# Substitutions in a minibinder against a cupin domain

The target is a cupin type-2 domain-containing protein, or possibly one domain of it: MFRTLMIASAMTVCATGAMAEGLVITKNGDRAGMMGSPDLFTGDVYVEMVFENKDPFVVNSGKVTFMPGARSNWHTHPAGQMLIVTEGTGWVQEEGKEKHVMQPGDVVWCPPGVKHWHGATDTTSVTHYAVQQFEDGKNVEWLEPVTDAQFTE

The starting design is a 64-residue helical minibinder: MSEEVRRALRFGGFDPEKLERFFESEEFNDEAAEAYYAAAEALEEEGSYRPLLDFAEDIQKELK

Backbone model:
């Protein structure tokens, strides 16, 4: 029965690292949400953080609901942003370009460094996931509020 | 750090876990600590994100 010492040594060293990286499931309803700050949003915005980056996968994601009239400030993303619309109807706009409608099933890609905003319409709510990646410890640069005039144009 | 501060940092586009490790580093001196606690107080008592996000931006610059 040599074999007790060999089992302890080999299994402890080899198995420990692999068992630490098991599948993780976060159930719907187990995520805390919060209202968006008026420093970063206009109107009523509810945000649920659905994924927090896990090295080397440096992506964060939130599920965001904008009530009618609500929108983000202008902002950029150093590594870009993807919006995946799931409910309602909203608006998205690149600085200097026409405002676009976004609806369930639409995917919006905002390239790195492109100044934009997104949110609801003046009469509808919208829910979307926002997916962005960290670059050098940041995934967003928040800028000025979107004025009522800008929002309704 | 509190969960409220963590969420505000995430909204600001920062990684709270990396910032927390900086707080335990040799680069986190008494002046940085005073600025952090003032910023956290502004968030928790006033609902103001700006001081905290400004502090976090300064730390990110120091990390580079």
């Amino acid at each position: 029965m040599f074999r007790t010492l060999m089992i302890a040594s080999a299994m402890t060293v080899c198995a420990t690292g692999a068992m630490a990286e098991g599948l993780v499931i976060t159930k719907n309803g187990d995520r805390a949400g919060m209202m968006g700050s008026p420093d970063l949003f206009t109107g009523d915005v509810y945000v649920e953080m659905v994924f927090e980056n896990k090295d080397p996968f440096v992506v964060n994601s939130g599920k965001v609901t904008f009530m009618p009239g609500a929108r983000s400030n202008w902002h950029t993303h150093p590594a870009g942003q993807m919006l995946i619309v799931t409910e309602g109807t909203g608006w998205v706009q690149e600085e200097g370009k026409e405002k676009h409608v976004m609806q369930p099933g639409d995917v919006v890609w905002c390239p790195p460094g492109v100044k934009h905003w997104h949110g609801a319409t003046d009469t509808t709510s919208v829910t979307h996931y926002a997916v962005q990646q960290f670059e050098d410890g940041k995934n967003v640069e928040w800028l000025e509020p979107v004025t009522d005039a800008q929002f309704t144009e | 750090m509190s969960e409220e501060v963590r969420r505000a940092l995430r909204f600001g586009g920062f990684d709270p876990e990396k910032l927390e490790r900086f707080f335990e580093s040799e680069e986190f001196n008494d002046e940085a600590a005073e600025a952090y606690y003032a910023a956290a107080e502004a968030l928790e008592e006033e609902g103001s994100y700006r001081p905290l996000l400004d502090f976090a931006e300064d730390i990110q610059k120091e990390l580079k």

The site combines target strands bearing Met34, Val47, Met49 and Trp142 with loops around Asp39, Glu52 and Lys138. The binder meets it with helix 1, the following loop and helix 4. Each round tests substitutions in the current lead, the best binder so far. All structures and outcomes here are computational predictions, presumably reasonable but not measured.

## Round 1

Gly13 to Ile alters a binder loop residue whose backbone hydrogen-bonds to that of target Asn139. The variant ranks far lower, with no reliable placement on the target. Such a close backbone approach may leave little room for a side chain.

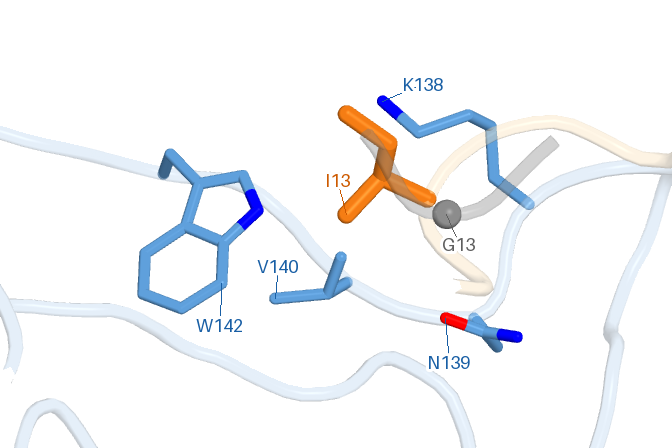
Gly13 to Ile, overlaid on the earlier pose near target Asn139 and Trp142, with the old side chain gray, the new orange and target residues blue. Each close-up shows one of several predicted models, with close polar atoms joined by dashes; a bond that most other predictions lack is treated as absent in the text.

## Round 2

Gly13 to Gln revisits the Asn139 contact, while Tyr49 to Ile changes a helix 4 residue lying against target Ser37, Asp39 and Leu40. The pair is expected to hurt badly. The pose becomes uncertain; losing glycine could suffice, but Ile49 is not tested alone.

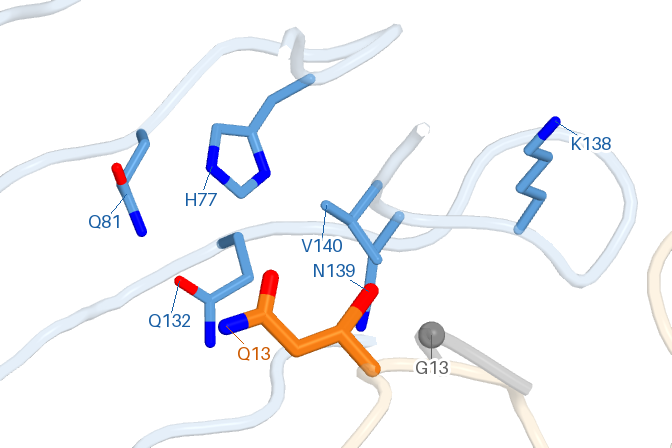
Gly13 to Gln with target Lys138, Asn139 and Val140.

## Round 3

Phe14 to Arg replaces a loop ring resting on target Lys138. The ranking holds level, and the current lead stays. Arginine still packs on Lys138 and hydrogen-bonds to the backbone of target Val140, perhaps offsetting repulsion between the positive charges.

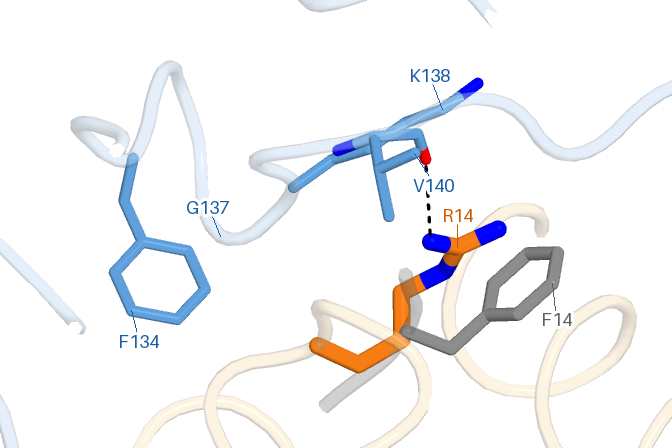
Phe14 to Arg with target Lys138 and Val140.

## Round 4

Glu57 to Tyr removes a helix 4 acid that forms a salt bridge with target Lys138 and sits near the like-charged Glu141. This is predicted to diminish binding. No dependable pose emerges, plausibly because neutral tyrosine cannot keep the salt bridge.

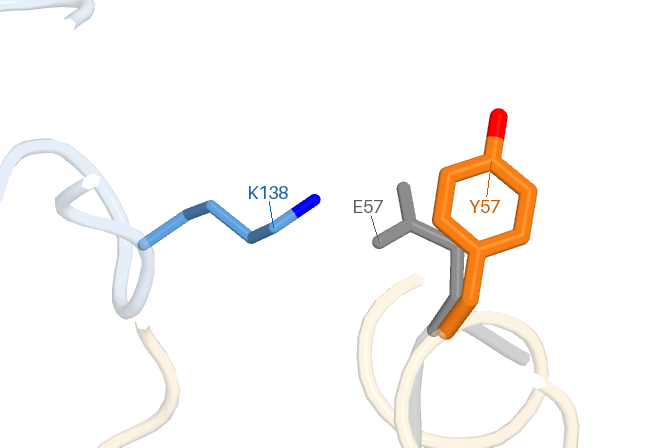
Glu57 to Tyr with target Lys138.

## Round 5

Gly13 to Asn puts a short polar side chain at the backbone contact with target Asn139. It ranks much lower, and its placement is unresolved. Polar and hydrophobic replacements fare alike, suggesting a need for glycine's small size or its unusual range of backbone angles.

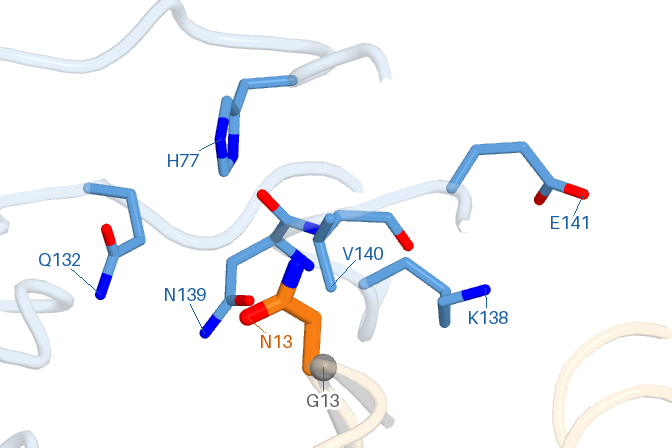
Gly13 to Asn, overlaid on the earlier pose near target Lys138, Asn139 and Val140.

## Round 6

Tyr49 to Val shrinks the residue against target Ser37, Asp39 and Leu40, and Glu57 to Asp shortens the partner of target Lys138. The modelled interaction gets stronger, and both substitutions enter the current lead. The packing, the backbone hydrogen bond from position 49 to Asp39 and the salt bridge all persist. Unchanged contacts explain neither the gain nor which substitution supplies it.

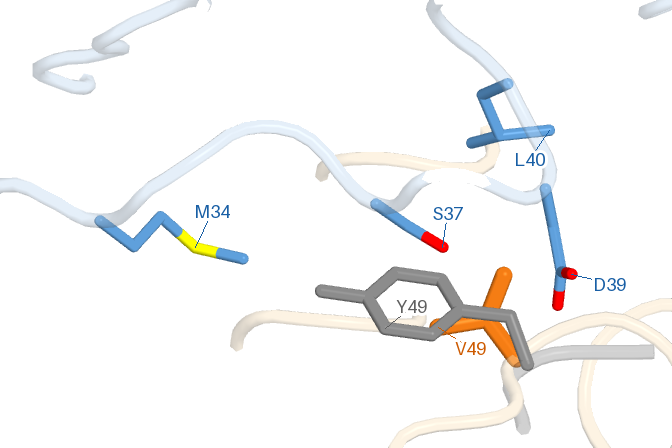
Tyr49 to Val with target Met34, Ser37, Asp39 and Leu40.

## Round 7

Arg50 to Met changes a residue whose backbone hydrogen-bonds to target Asp39, and Leu53 to Lys changes one packed on target Leu40. Together they are predicted to diminish binding sharply. No trustworthy pose remains. Methionine could keep the backbone bond, so a new charge against Leu40 is a suspect, though the effects cannot be separated.

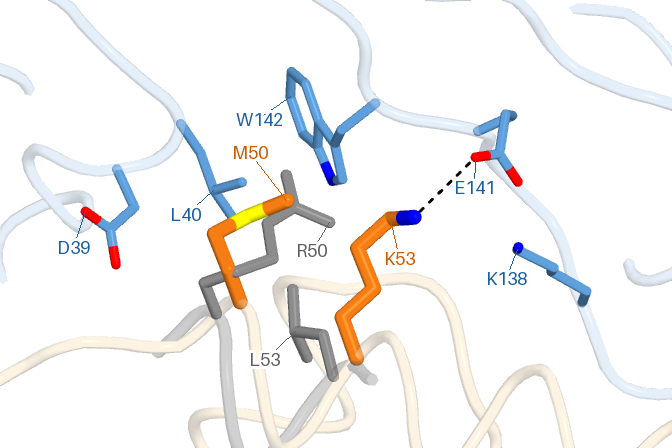
Arg50 to Met and Leu53 to Lys with target Asp39, Leu40 and Lys138.

## Round 8

Phe11 to Gln replaces a helix 1 ring that packs on target Val47, at a position whose backbone hydrogen-bonds to target Trp142. The variant ranks higher and becomes the current lead. Glutamine keeps that bond, packs on target Met34 and hydrogen-bonds to the backbone of target Met35 and Ser37. Its amide probably satisfies polar groups that a phenyl ring cannot.

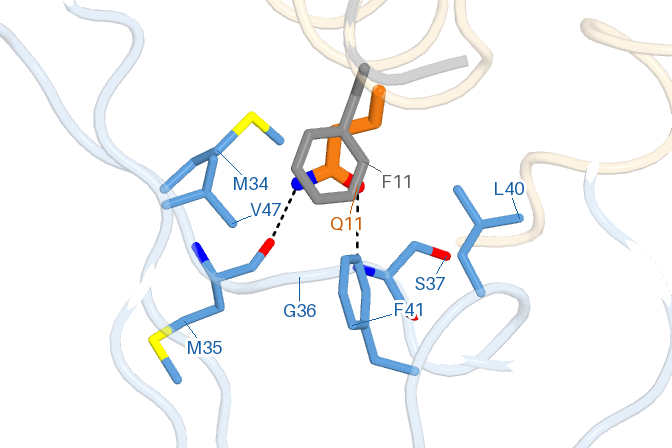
Phe11 to Gln with target Met34, Met35, Ser37 and Val47.

## Round 9

Arg10 to Phe replaces a residue that packs on target Met49 and forms a salt bridge with Glu52. Alongside it, Lys18 to Leu changes a helix 2 residue that only grazes target Asn53 and Asp55. The combination is predicted to boost binding, and both are carried forward.

Phe10 lies against target Met34, Met49, Glu52, Asn60 and Gly62, while binder Arg6 takes over the salt bridge. Leu18 merely brushes target Asp136 and Gly137, and binder Asp15 gains a backbone hydrogen bond to Gly137. Covering the methionines with a ring is an attractive explanation, but neither substitution is isolated.

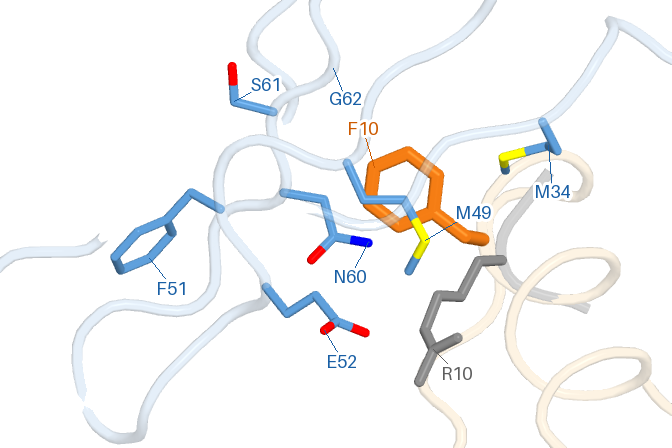
Arg10 to Phe with target Met34, Met49, Glu52, Asn60 and Gly62.

## Round 10

Glu17 to Asp shortens a helix 2 residue with no consistent target contact. The modelled interaction gets weaker. Asp17 gains a salt bridge with target Lys54, but binder Asp15 loses its hydrogen bond to target Asn53 and its packing on Phe134. The new attraction may pull the loop from a better position.

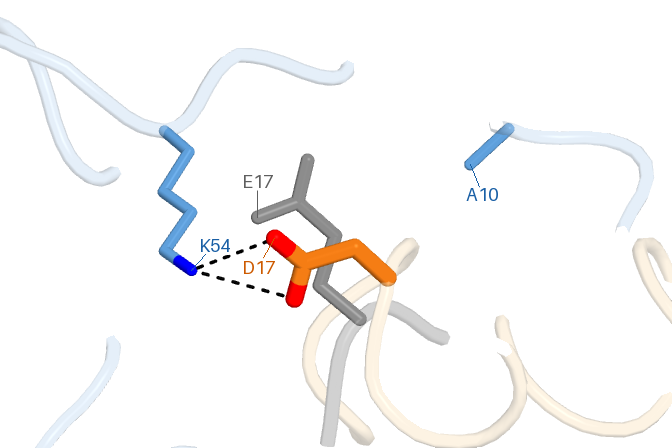
Glu17 to Asp with target Ala10 and Lys54.

## Round 11

Glu20 to Tyr changes another helix 2 residue lacking a steady partner. The ranking hardly moves, so Glu20 stays. Tyrosine finds no lasting contact either, which probably explains the indifference.

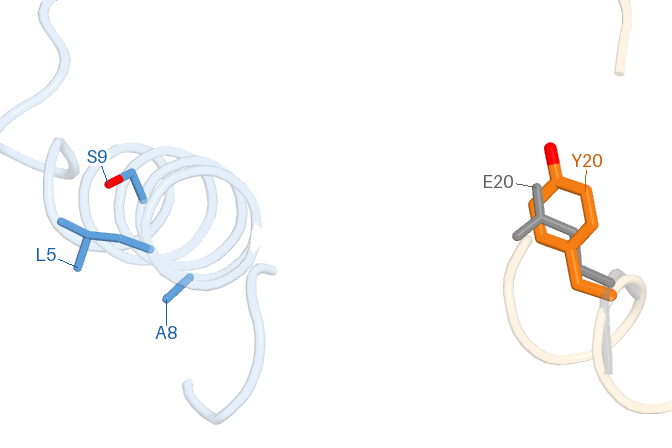
Glu20 to Tyr with target Leu5, Ala8 and Ser9.

## Round 12

Arg7 to Phe and Phe14 to Tyr alter residues packed on target Met34 and Lys138, respectively. The design ranks lower. Tyr14 adds a hydrogen bond to Lys138, and Phe7 spreads over target Met34, Met35, Val47 and Met49. However, binder Phe10 and Gln11 both lose Met34, and Gln11 loses its bond to Met35. The new ring may displace better-placed neighbors.

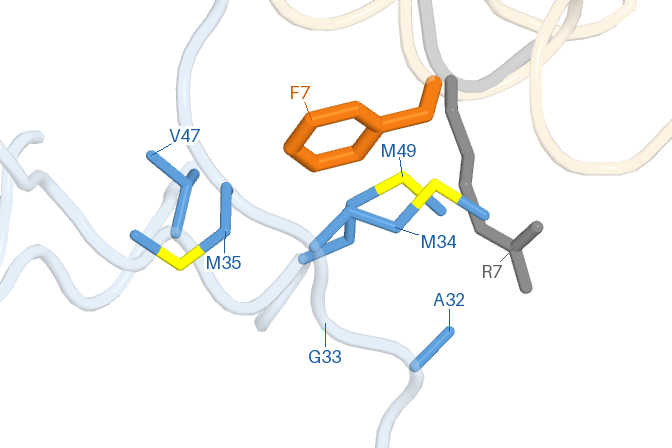
Arg7 to Phe with target Met34, Met35, Val47 and Met49.

## Round 13

Phe22 to Val changes a residue with no regular target contact, and Val49 to Tyr restores the original ring beside target Ser37, Asp39 and Leu40. This is expected to hurt. Tyr49 now misses Leu40, although it reached it in the starting design. Val22 remains off the interface but might loosen the binder's fold, so either could be responsible.

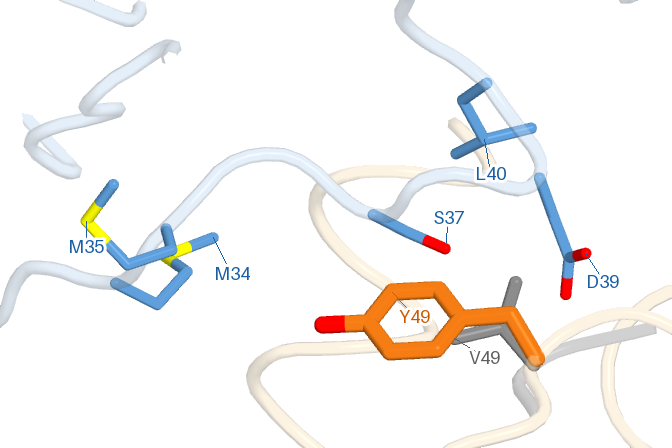
Val49 to Tyr with target Ser37, Asp39 and Leu40.

## Round 14

Phe14 to Tyr, on target Lys138, is now paired with Lys64 to Gln, at the binder terminus that skims target Asp136. Predicted binding is essentially unchanged, and neither is kept. Tyr14 packs on Lys138 and Gln64 on Asp136. The apparent tolerance of tyrosine here points toward Phe7 as the problem in round 12.

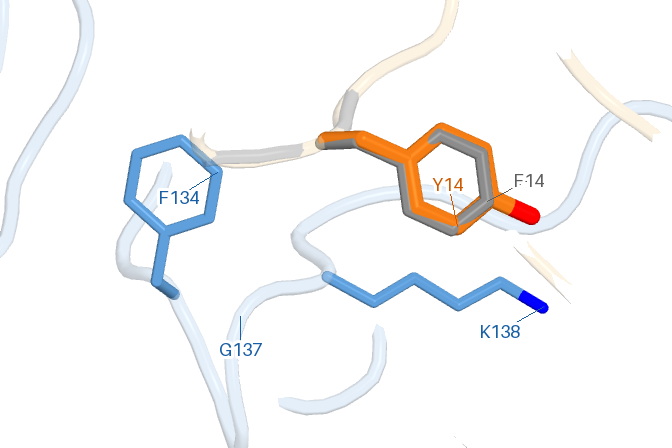
Phe14 to Tyr with target Phe134, Gly137 and Lys138.

## Round 15

Glu4 to Leu changes a residue without a stable contact, and Lys64 to Gln again changes the one skimming target Asp136. The variant ranks about level with the current lead, which stands. Leu4 stays uninvolved and Gln64 packs on Asp136. Binder Arg7 and Arg50 gain hydrogen bonds to the target backbone, without evident benefit.

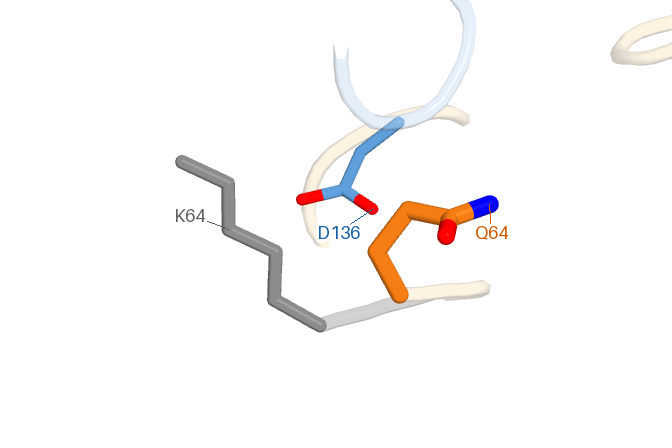
Lys64 to Gln with target Asp136.

## Round 16

Phe14 to Leu changes the ring on target Lys138. Asp15 to Ala trims a residue that hydrogen-bonds to target Asn53 and packs on Phe134 and Gly137. The modelled interaction weakens. Both positions keep their packing, but alanine cannot make the Asn53 bond. That loss echoes round 10 and is a plausible cause, though Leu14 may contribute.

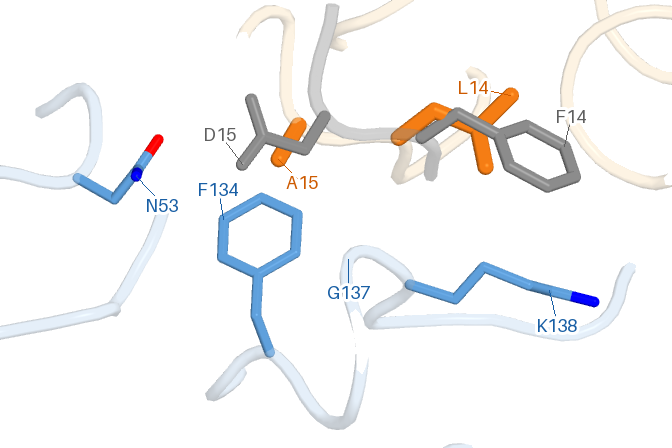
Phe14 to Leu and Asp15 to Ala with target Asn53, Phe134, Gly137 and Lys138.

## Round 17

Gly13 to Leu and Arg50 to Thr change residues whose backbones hydrogen-bond to target Asn139 and Asp39, respectively. The ranking falls steeply, and the binder has no convincing placement. Losing glycine is probably enough, leaving the effect of Thr50 unknown.

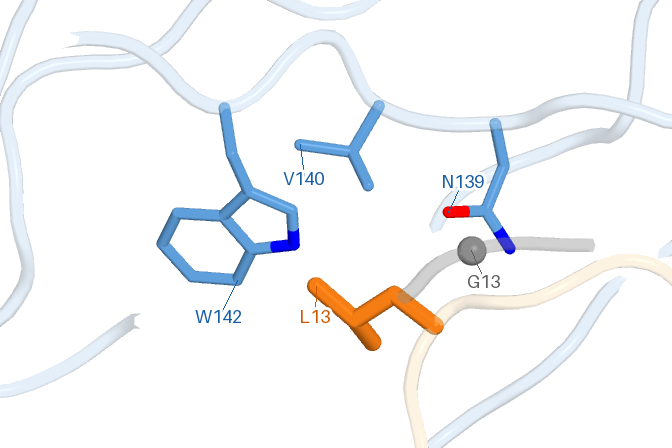
Gly13 to Leu, overlaid on the earlier pose near target Asn139, Val140 and Trp142.

## Round 18

Ser48 to His enlarges a loop residue in only marginal contact with target Asp39. It is predicted to diminish binding greatly. Histidine remains marginal, yet the pose shifts: binder Phe10 leaves target Met34, and binder Asp57 loses its salt bridge with target Lys138. Serine may help shape the start of helix 4, which the local contacts would not reveal.

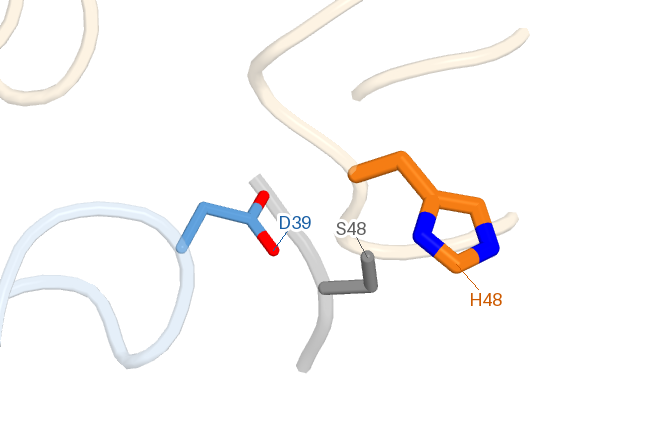
Ser48 to His with target Asp39.

## Round 19

Gly13 to Ile, at the bond to target Asn139, returns with Glu24 to Gln, at a position with no persistent contact. The pair ranks far lower and yields no credible pose. As in round 1, isoleucine alone could account for this.

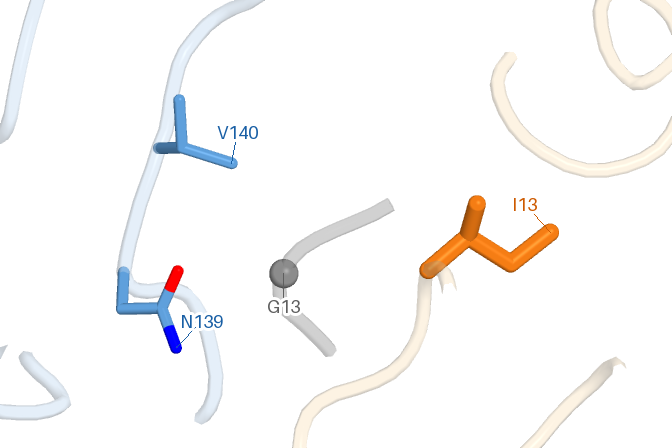
Gly13 to Ile, overlaid on the earlier pose near target Asn139 and Val140.

## What this target wants

The best design, from round 9, ranks far above the start and has a confidently predicted interface. It carries Arg10 to Phe, Phe11 to Gln, Lys18 to Leu, Tyr49 to Val and Glu57 to Asp: MSEEVRRALFQGGFDPELLERFFESEEFNDEAAEAYYAAAEALEEEGSVRPLLDFADDIQKELK

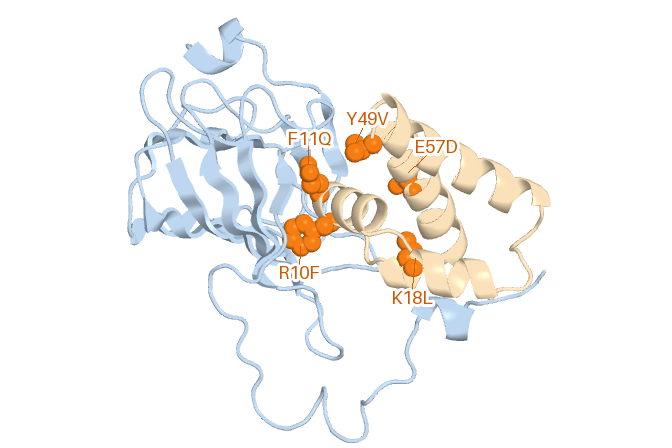
The final complex, with the target pale blue, the binder pale orange and side chains that differ from the start as orange spheres.

On binder helix 1, the predictions favor glutamine at 11 to hydrogen-bond with the backbone of target Met35 and Ser37. They also favor phenylalanine at 10 over target Met34 and Met49, tested only alongside Leu18, with binder Arg6 pairing with target Glu52.

In the binder loop, they favor glycine at 13 against target Asn139 and aspartate at 15 for target Asn53. Position 14 is more permissive, accepting Phe, Tyr or Arg against target Lys138. On helix 4, the preferred combination is compact Val49 and hydrophobic Leu53 against target Leu40, Arg50 retained beside target Asp39, and an acid at 57 for Lys138.

The predictions argue against replacing binder Gly13, putting histidine at 48, shortening Glu17 and probably placing a ring at 7. A new contact appears to be worth little when it displaces those already holding the pose.